# Nanobody variants against a PqqD family protein

The target is a PqqD family protein from Intrasporangiaceae, and the sequence used may represent one domain of it. Its binding site is largely helical, bordered by a short strand and by loop residues. The binder is a nanobody of 121 residues. Every structure and binding effect described here is predicted by computation rather than measured.

Target sequence: MSRFVVPPRVAFVVPRTDATQVFLMALPDGPPFILTDTAAVIWVLAADGETDVARAVGDVVGVPREAIVTEVEQYLRDLVSKGLLSATE

Starting nanobody: QVQLVESGGGLVQPGGSLRLSCAASGFTFDNPNINWVRQPPGKGLEWVSGILLNDGSTTYADSVEGRFTIIRDNDKKMVYLQMTSLKTEDTAVYYCARYNMIDGLLGPAHEGQGTQVTVSS

Predicted complex (target, then binder):
Amino acid sequence: MSRFVVPPRVAFVVPRTDATQVFLMALPDGPPFILTDTAAVIWVLAADGETDVARAVGDVVGVPREAIVTEVEQYLRDLVSKGLLSATE
Amino acid sequence: QVQLVESGGGLVQPGGSLRLSCAASGFTFDNPNINWVRQPPGKGLEWVSGILLNDGSTTYADSVEGRFTIIRDNDKKMVYLQMTSLKTEDTAVYYCARYNMIDGLLGPAHEGQGTQVTVSS
Repeated sequence: MSRFVVPPRVAFVVPRTDATQVFLMALPDGPPFILTDTAAVIWVLAADGETDVARAVGDVVGVPREAIVTEVEQYLRDLVSKGLLSATE
Repeated sequence: QVQLVESGGGLVQPGGSLRLSCAASGFTFDNPNINWVRQPPGKGLEWVSGILLNDGSTTYADSVEGRFTIIRDNDKKMVYLQMTSLKTEDTAVYYCARYNMIDGLLGPAHEGQGTQVTVSS
């Protein structure tokens, strides 16, 4: 499993009053992004160093890893392509 | 584009059996998964069972394991849900679906109207 880190020039806010949102911006001039619902969960798990993000998301949404792993891994690749995560290893 | 159309629902008594069919087209995706999900009256969607079309491995929700069997026929592009020992709590509209991300929400995507299963004495 790939691990992910938050790139040094990405600012983020996870509001305590709305735990289903993440606000992100690649500094200094990148566009702002708002991730909600499952997208926010995916980013937070990856940013926290979760080694099997798809399994962890499956636990949250109530399905086995195998039902969703293709979609979760594609979304992680999309986040990397937007510069909101960096893949390690 | 994948199109999934459900059929085979009906009214049965508790303990009865039904076989649902999912007609699928457009299997062009690597590692496609087909799932059965259901919506009980007044409730949200609930995952029931899934099958990987490339290797045939199957998974089931605890509530249906041992009673339901998901089956594929790649030649006919059909996936079935064989239901036995049906209970009143199995009453729902059943959909076949893939999971995808829509507007930041990971959930089952279905294109058909579903097929009604009613288990009542």

Numbering is sequential along each chain and follows no antibody scheme. Each round makes replacements in the template, meaning the best design so far.

In the starting complex, the nanobody's third hypervariable loop, CDR3, meets the target through Y99, M101, G104, L105 and L106. Binder N33, in CDR1, hydrogen bonds to the backbone of target E66. Binder W47 rests on target V63 and P64, and binder T59 also lies against that proline.

## CDR3 and the target surface around T38

Round 1 tests L106V. For the binder carrying it, predicted association with the target is strongly disfavored relative to the template. Binder L106 makes a backbone hydrogen bond to target T38 and nestles against T38, I68 and E71, whereas the valine variant has no reliable placement. Valine is shorter and branches next to the backbone, so it probably cannot fill the same space.

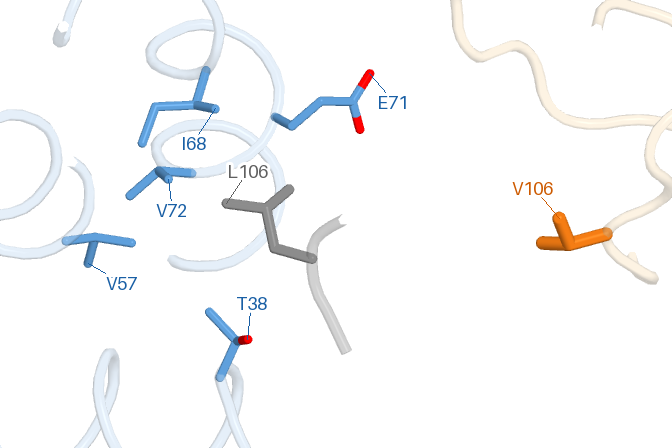
L106V laid onto the template's pose, with the old side chain in gray, the new one in orange and target T38, V57, I68, E71 and V72 in blue. Throughout, dashed lines are the polar contacts of just the one model drawn; the description keeps to bonds found in a majority of the models.

Round 2 introduces G104N, which according to the structural model sharply decreases binding. The backbone of binder G104 hydrogen bonds to the backbones of target T38 and A39, and with asparagine the arrangement of the complex becomes uncertain. Such a close approach may leave little room for a side chain as the loop sits in this template.

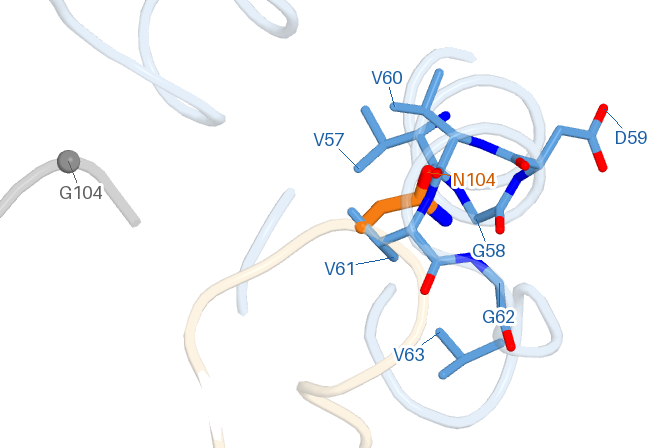
G104N overlaid on the template's pose, with target residues V57 through V63.

Round 3 combines G104N with L105R. In simulations of the complex, this variant is predicted to bind far less favorably than the template. Neither the glycine's backbone bonds nor the contact of binder L105 with target D37 can be traced in the uncertain model. G104N alone is already costly here, so the effect of arginine remains unknown.

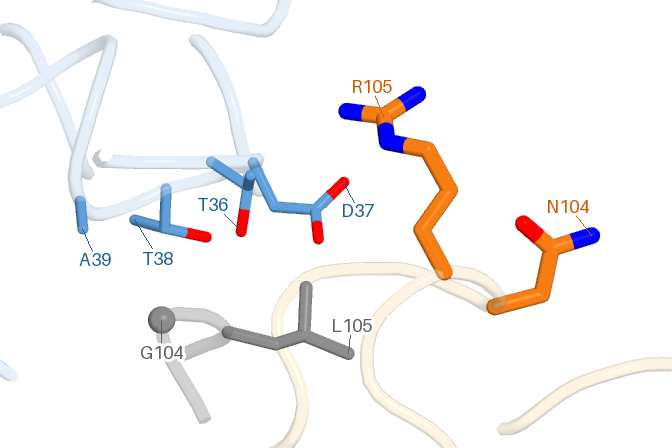
G104N and L105R on the template's pose, with target T36, D37, T38 and A39.

Round 4 pairs Y99R with N100Y, and predicted association is heavily disfavored relative to the template. Binder Y99 lies against target V63 and I68, while binder N100 only grazes target E71. The variant has no dependable binding mode. A charged arginine may suit those nonpolar residues poorly, or the new tyrosine may crowd the loop, but the two effects cannot be separated.

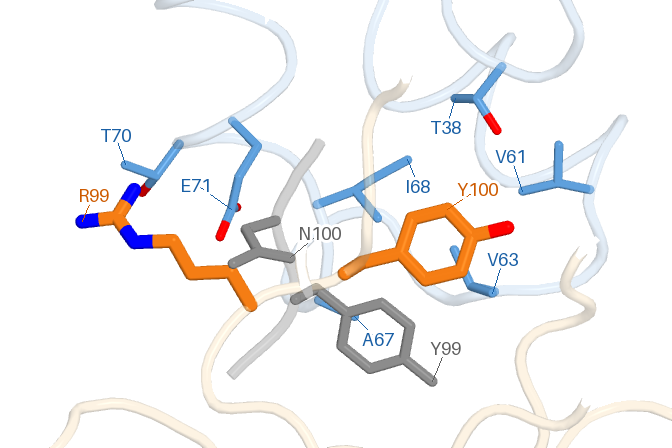
Y99R and N100Y, with target residues including V63, A67, I68 and E71.

Round 5 tests L106I. According to the structural model, it greatly decreases binding. The leucine's fit against target T38, I68 and E71 gives way to a poorly defined complex. Isoleucine matches leucine in size and is similarly nonpolar, but it branches where valine does, which suggests that side-chain shape matters here.

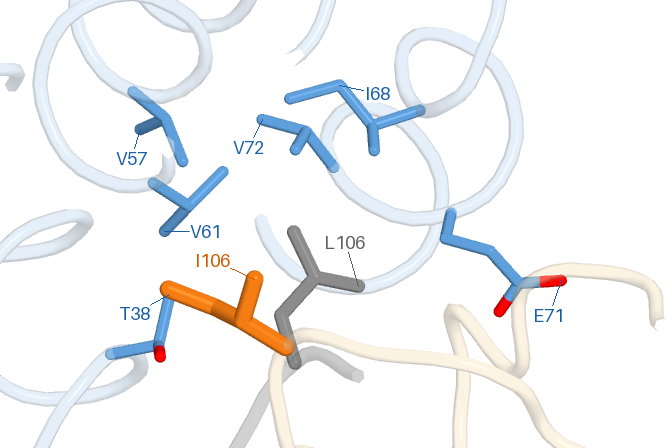
L106I superimposed on the template's pose, with target residues including T38, I68 and E71.

Round 6 makes L105I and L106E together. The simulated variant is expected to bind much less favorably than the template. The two leucines cover target D37, T38, I68 and E71, and no trustworthy contacts take their place. Glutamate would bring a negative charge beside target I68 and E71, a plausible penalty, although the isoleucine may contribute.

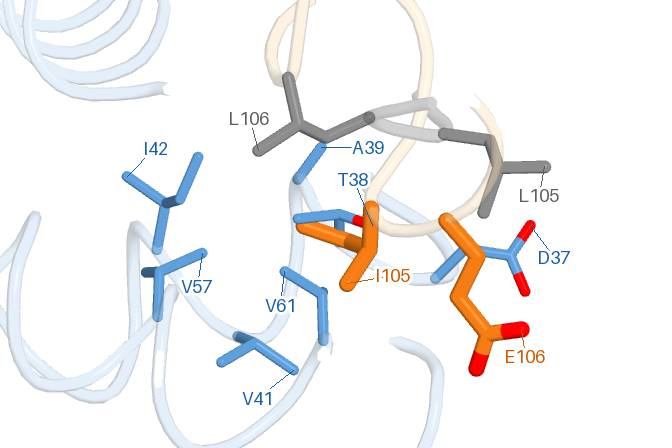
L105I and L106E on the template's pose, with target residues including D37, T38, A39 and I42.

Round 7 introduces L105P, for which predicted association is strongly disfavored relative to the template. Binder L105 leans on target D37, while the proline variant cannot be placed with confidence. Proline restricts the backbone and lacks an amide hydrogen, so it may distort the hydrogen-bonded binder residues on either side.

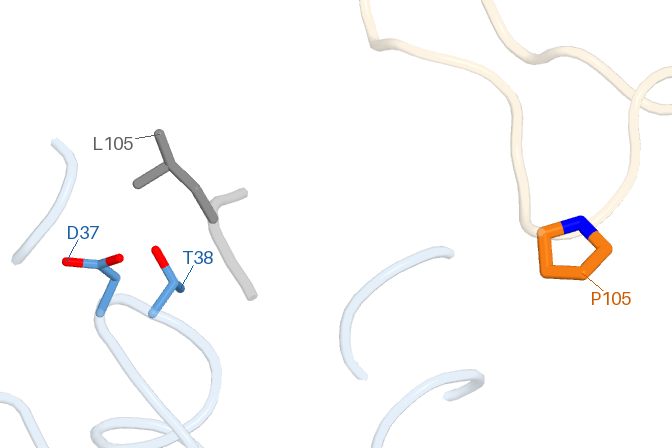
L105P laid onto the template's pose, with target D37 and T38.

Round 8 combines N31S with G104H. According to the structural model, the pair sharply decreases binding. Binder N31 only brushes target T70, whereas binder G104 pairs with the backbone of target T38 and A39, and the variant's position is unresolved. A bulky ring at that close approach is the likelier cause, though neither replacement is tested alone.

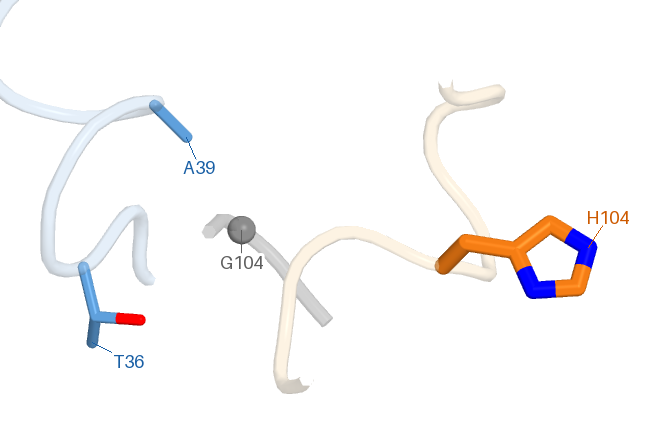
G104H overlaid on the template's pose, with target T36 and A39.

Round 9 tests L105K. In simulations of the complex, the variant is predicted to bind more favorably than the template. Lysine lies against target D37, as leucine does. Its long hydrocarbon stem probably preserves that contact while its positive charge complements the aspartate, although no salt bridge is seen. L105K is carried forward into the template.

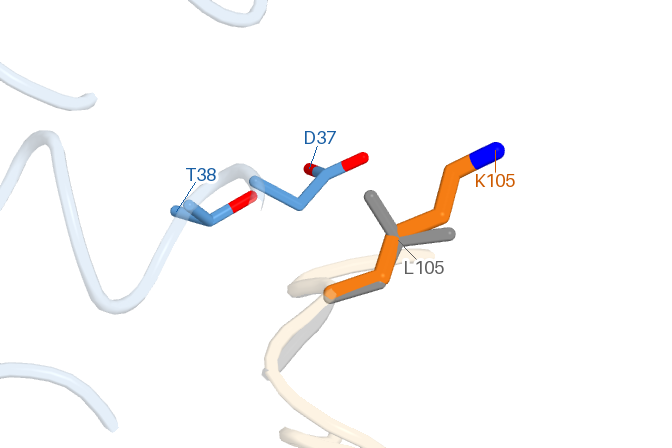
L105K with target D37 and T38.

## CDR1 and the helix around target A67

Round 10 introduces N33Q. For this binder, predicted association is strongly disfavored relative to the template. In the current template, binder N33 rests on target A67 and hydrogen bonds to its backbone, while the glutamine variant has no settled placement. Glutamine offers the same amide one carbon farther out, so the bond may depend on the shorter reach of asparagine.

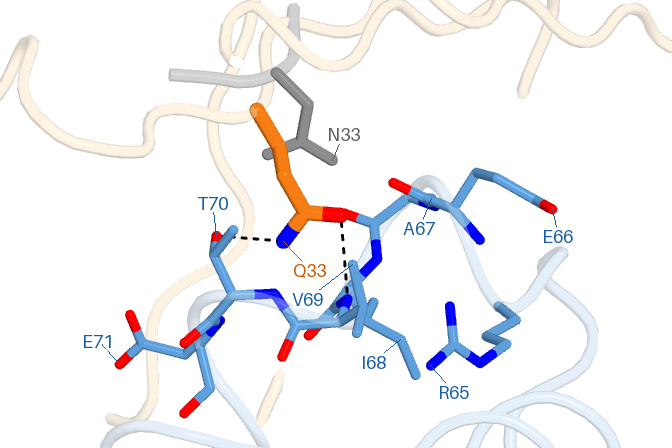
N33Q with target residues R65 through E71.

Round 11 pairs N33E with K105H, which according to the structural model greatly decreases binding. The contacts of binder N33 with target A67 and of binder K105 with target D37 have no reliable counterparts in the variant. Glutamate is as long as glutamine and adds negative charge near target E66, while histidine is mostly uncharged at neutral pH. Either replacement could contribute.

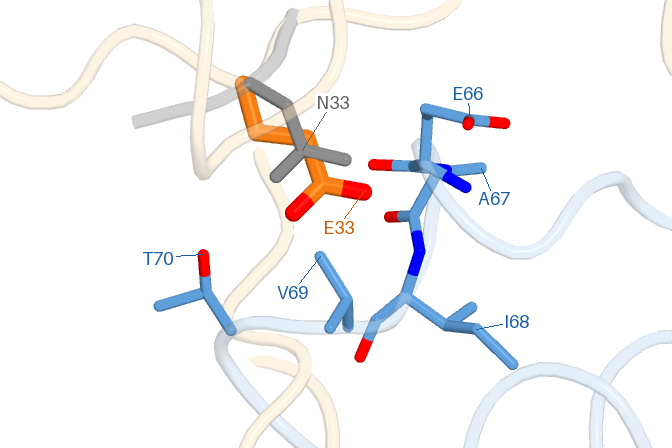
N33E on the template's pose, with target residues E66 through T70.

## CDR3 and the helix bearing target E71 and Y75

Round 12 tests L106N. In simulations, this variant is predicted to bind far less favorably than the template. The packing of binder L106 against target T38, I68 and E71 gives way to an uncertain complex. Asparagine branches at the same carbon as leucine but is smaller and polar, suggesting that the position needs nonpolar bulk as well as shape.

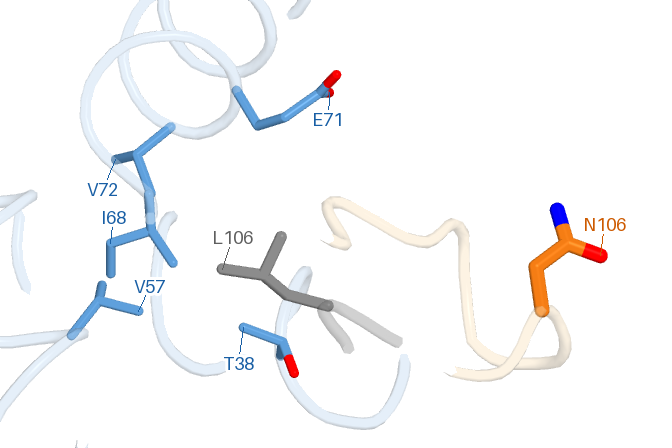
L106N superimposed on the template's pose, with target T38, V57, I68, E71 and V72.

Round 13 introduces M101H, and predicted association is heavily disfavored relative to the template. Binder M101 lies against target T38 and Y75, whereas the histidine variant has no convincing bound arrangement. A flexible, nonpolar methionine can probably adapt to these residues in a way that a rigid, polar ring cannot.

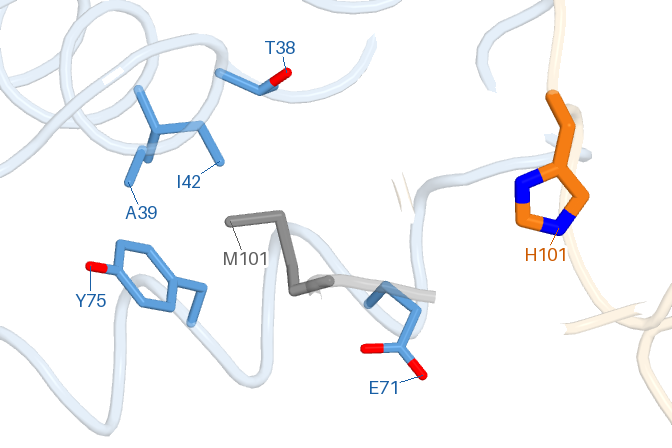
M101H laid onto the template's pose, with target T38, A39, I42, E71 and Y75.

Round 14 tests N100E. According to the structural model, it increases binding to the target. Both the old asparagine and the new glutamate make only glancing contact with target E71. The contacts do not explain the gain, particularly as two nearby glutamates would ordinarily repel. N100E joins L105K in the template.

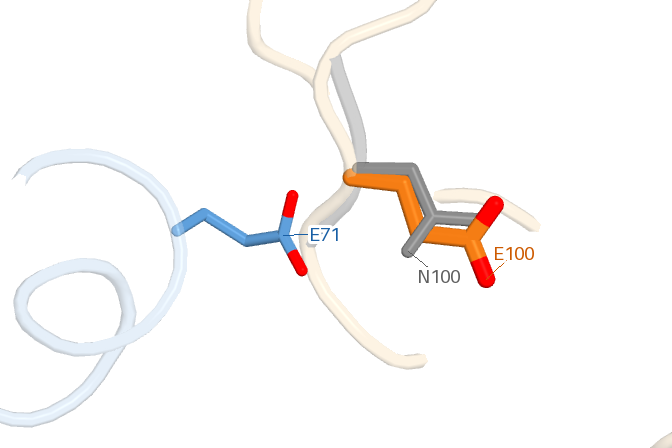
N100E with target E71.

## CDR2, CDR3 and the target's strand-to-helix junction

Round 15 introduces G104L. The simulated variant is expected to bind much less favorably than the template. The backbone bonds from binder G104 to target T38 and A39 cannot be confirmed once leucine is present, because the binder's position is uncertain. The branched side chain may hold the two backbones apart.

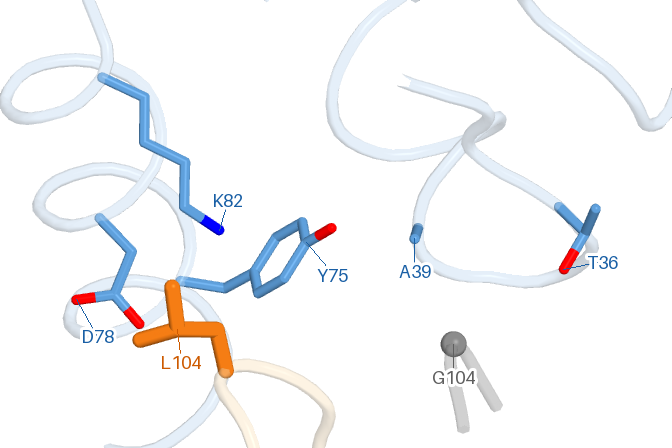
G104L overlaid on the template's pose, with target T36, A39, Y75, D78 and K82.

Round 16 combines L52N, in CDR2, with G104N. For the binder carrying both, predicted association is favored over the template. Binder L52 rests on target E66, whereas N52 makes no consistent target contact. Binder N104 keeps the backbone bonds to target T38 and A39 and adds packing against T36 and A39. Elsewhere, binder N31, T59 and Y99 gain contacts with target T70, P64 and A67, respectively. Both replacements are carried forward.

The contrast with rounds 2 and 3 suggests that N104 depends on its surroundings. Releasing target E66 may let the nanobody settle in a way that accommodates the asparagine. However, L52N is never tested alone, and this template also contains K105 and E100, so no single replacement can take the credit.

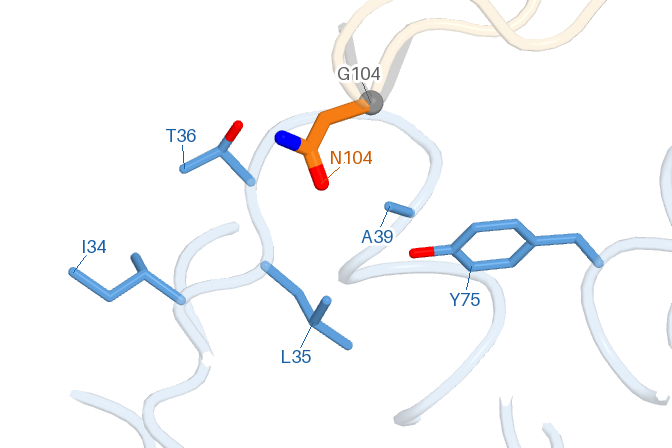
G104N with target I34, L35, T36, A39 and Y75.

Round 17 tests N104F, which according to the structural model sharply decreases binding. Binder N104 fits against target T36 and A39 while bonding to the backbone of T38 and A39, and the phenylalanine variant has no dependable placement. The ring is probably too large for this junction, in line with the result for leucine. The template retains N104.

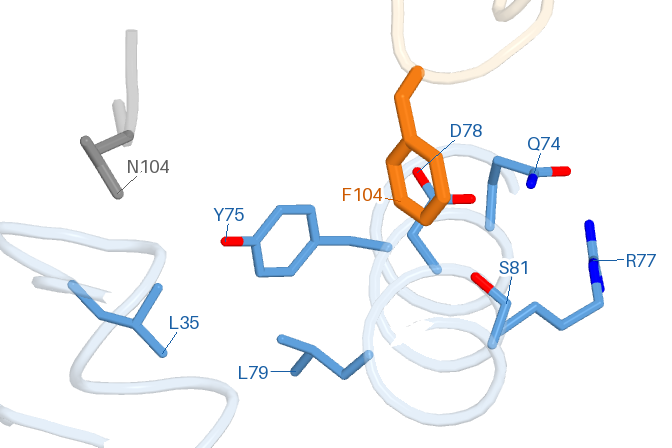
N104F on the template's pose, with target residues including L35, Y75, D78 and L79.

## The interface as a whole

The best design overall comes from round 16 and carries L52N, N100E, G104N and L105K. It is predicted to bind far more favorably than the starting nanobody, and its interface is modelled with confidence.

Final nanobody: QVQLVESGGGLVQPGGSLRLSCAASGFTFDNPNINWVRQPPGKGLEWVSGINLNDGSTTYADSVEGRFTIIRDNDKKMVYLQMTSLKTEDTAVYYCARYEMIDNKLGPAHEGQGTQVTVSS

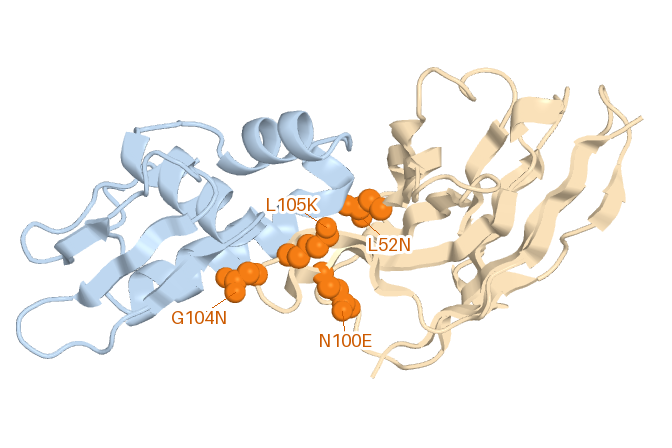
The whole final complex, with the target in pale blue, the binder in pale orange and the side chains that differ from the start as orange spheres.

The predictions favor a binder whose residues 104 to 106 lie closely along target T36 to A39, held by backbone hydrogen bonds. At binder position 106 they favor leucine against target T38, I68 and E71, over both side chains that branch next to the backbone and polar ones. At position 105 they favor lysine beside target D37 and disfavor proline. Position 104 suits glycine, or asparagine in the company of binder N52, E100 and K105, and every variant with a bulkier residue there fares poorly.

Around this core, the predictions favor flexible, nonpolar M101 against target T38 and Y75, and the short amide of binder N33 at the backbone of target E66 or A67. Histidine at the former and longer side chains at the latter are disfavored. The binder's aromatic Y99 and W47 together cover the nonpolar patch of target V63, P64, A67 and I68, though neither is tested alone. Glutamate is favored over asparagine at binder position 100 for reasons the contacts leave open. Overall, the modelled target tolerates added charge at binder positions 100 and 105, while even conservative replacements are best avoided at positions 33 and 106.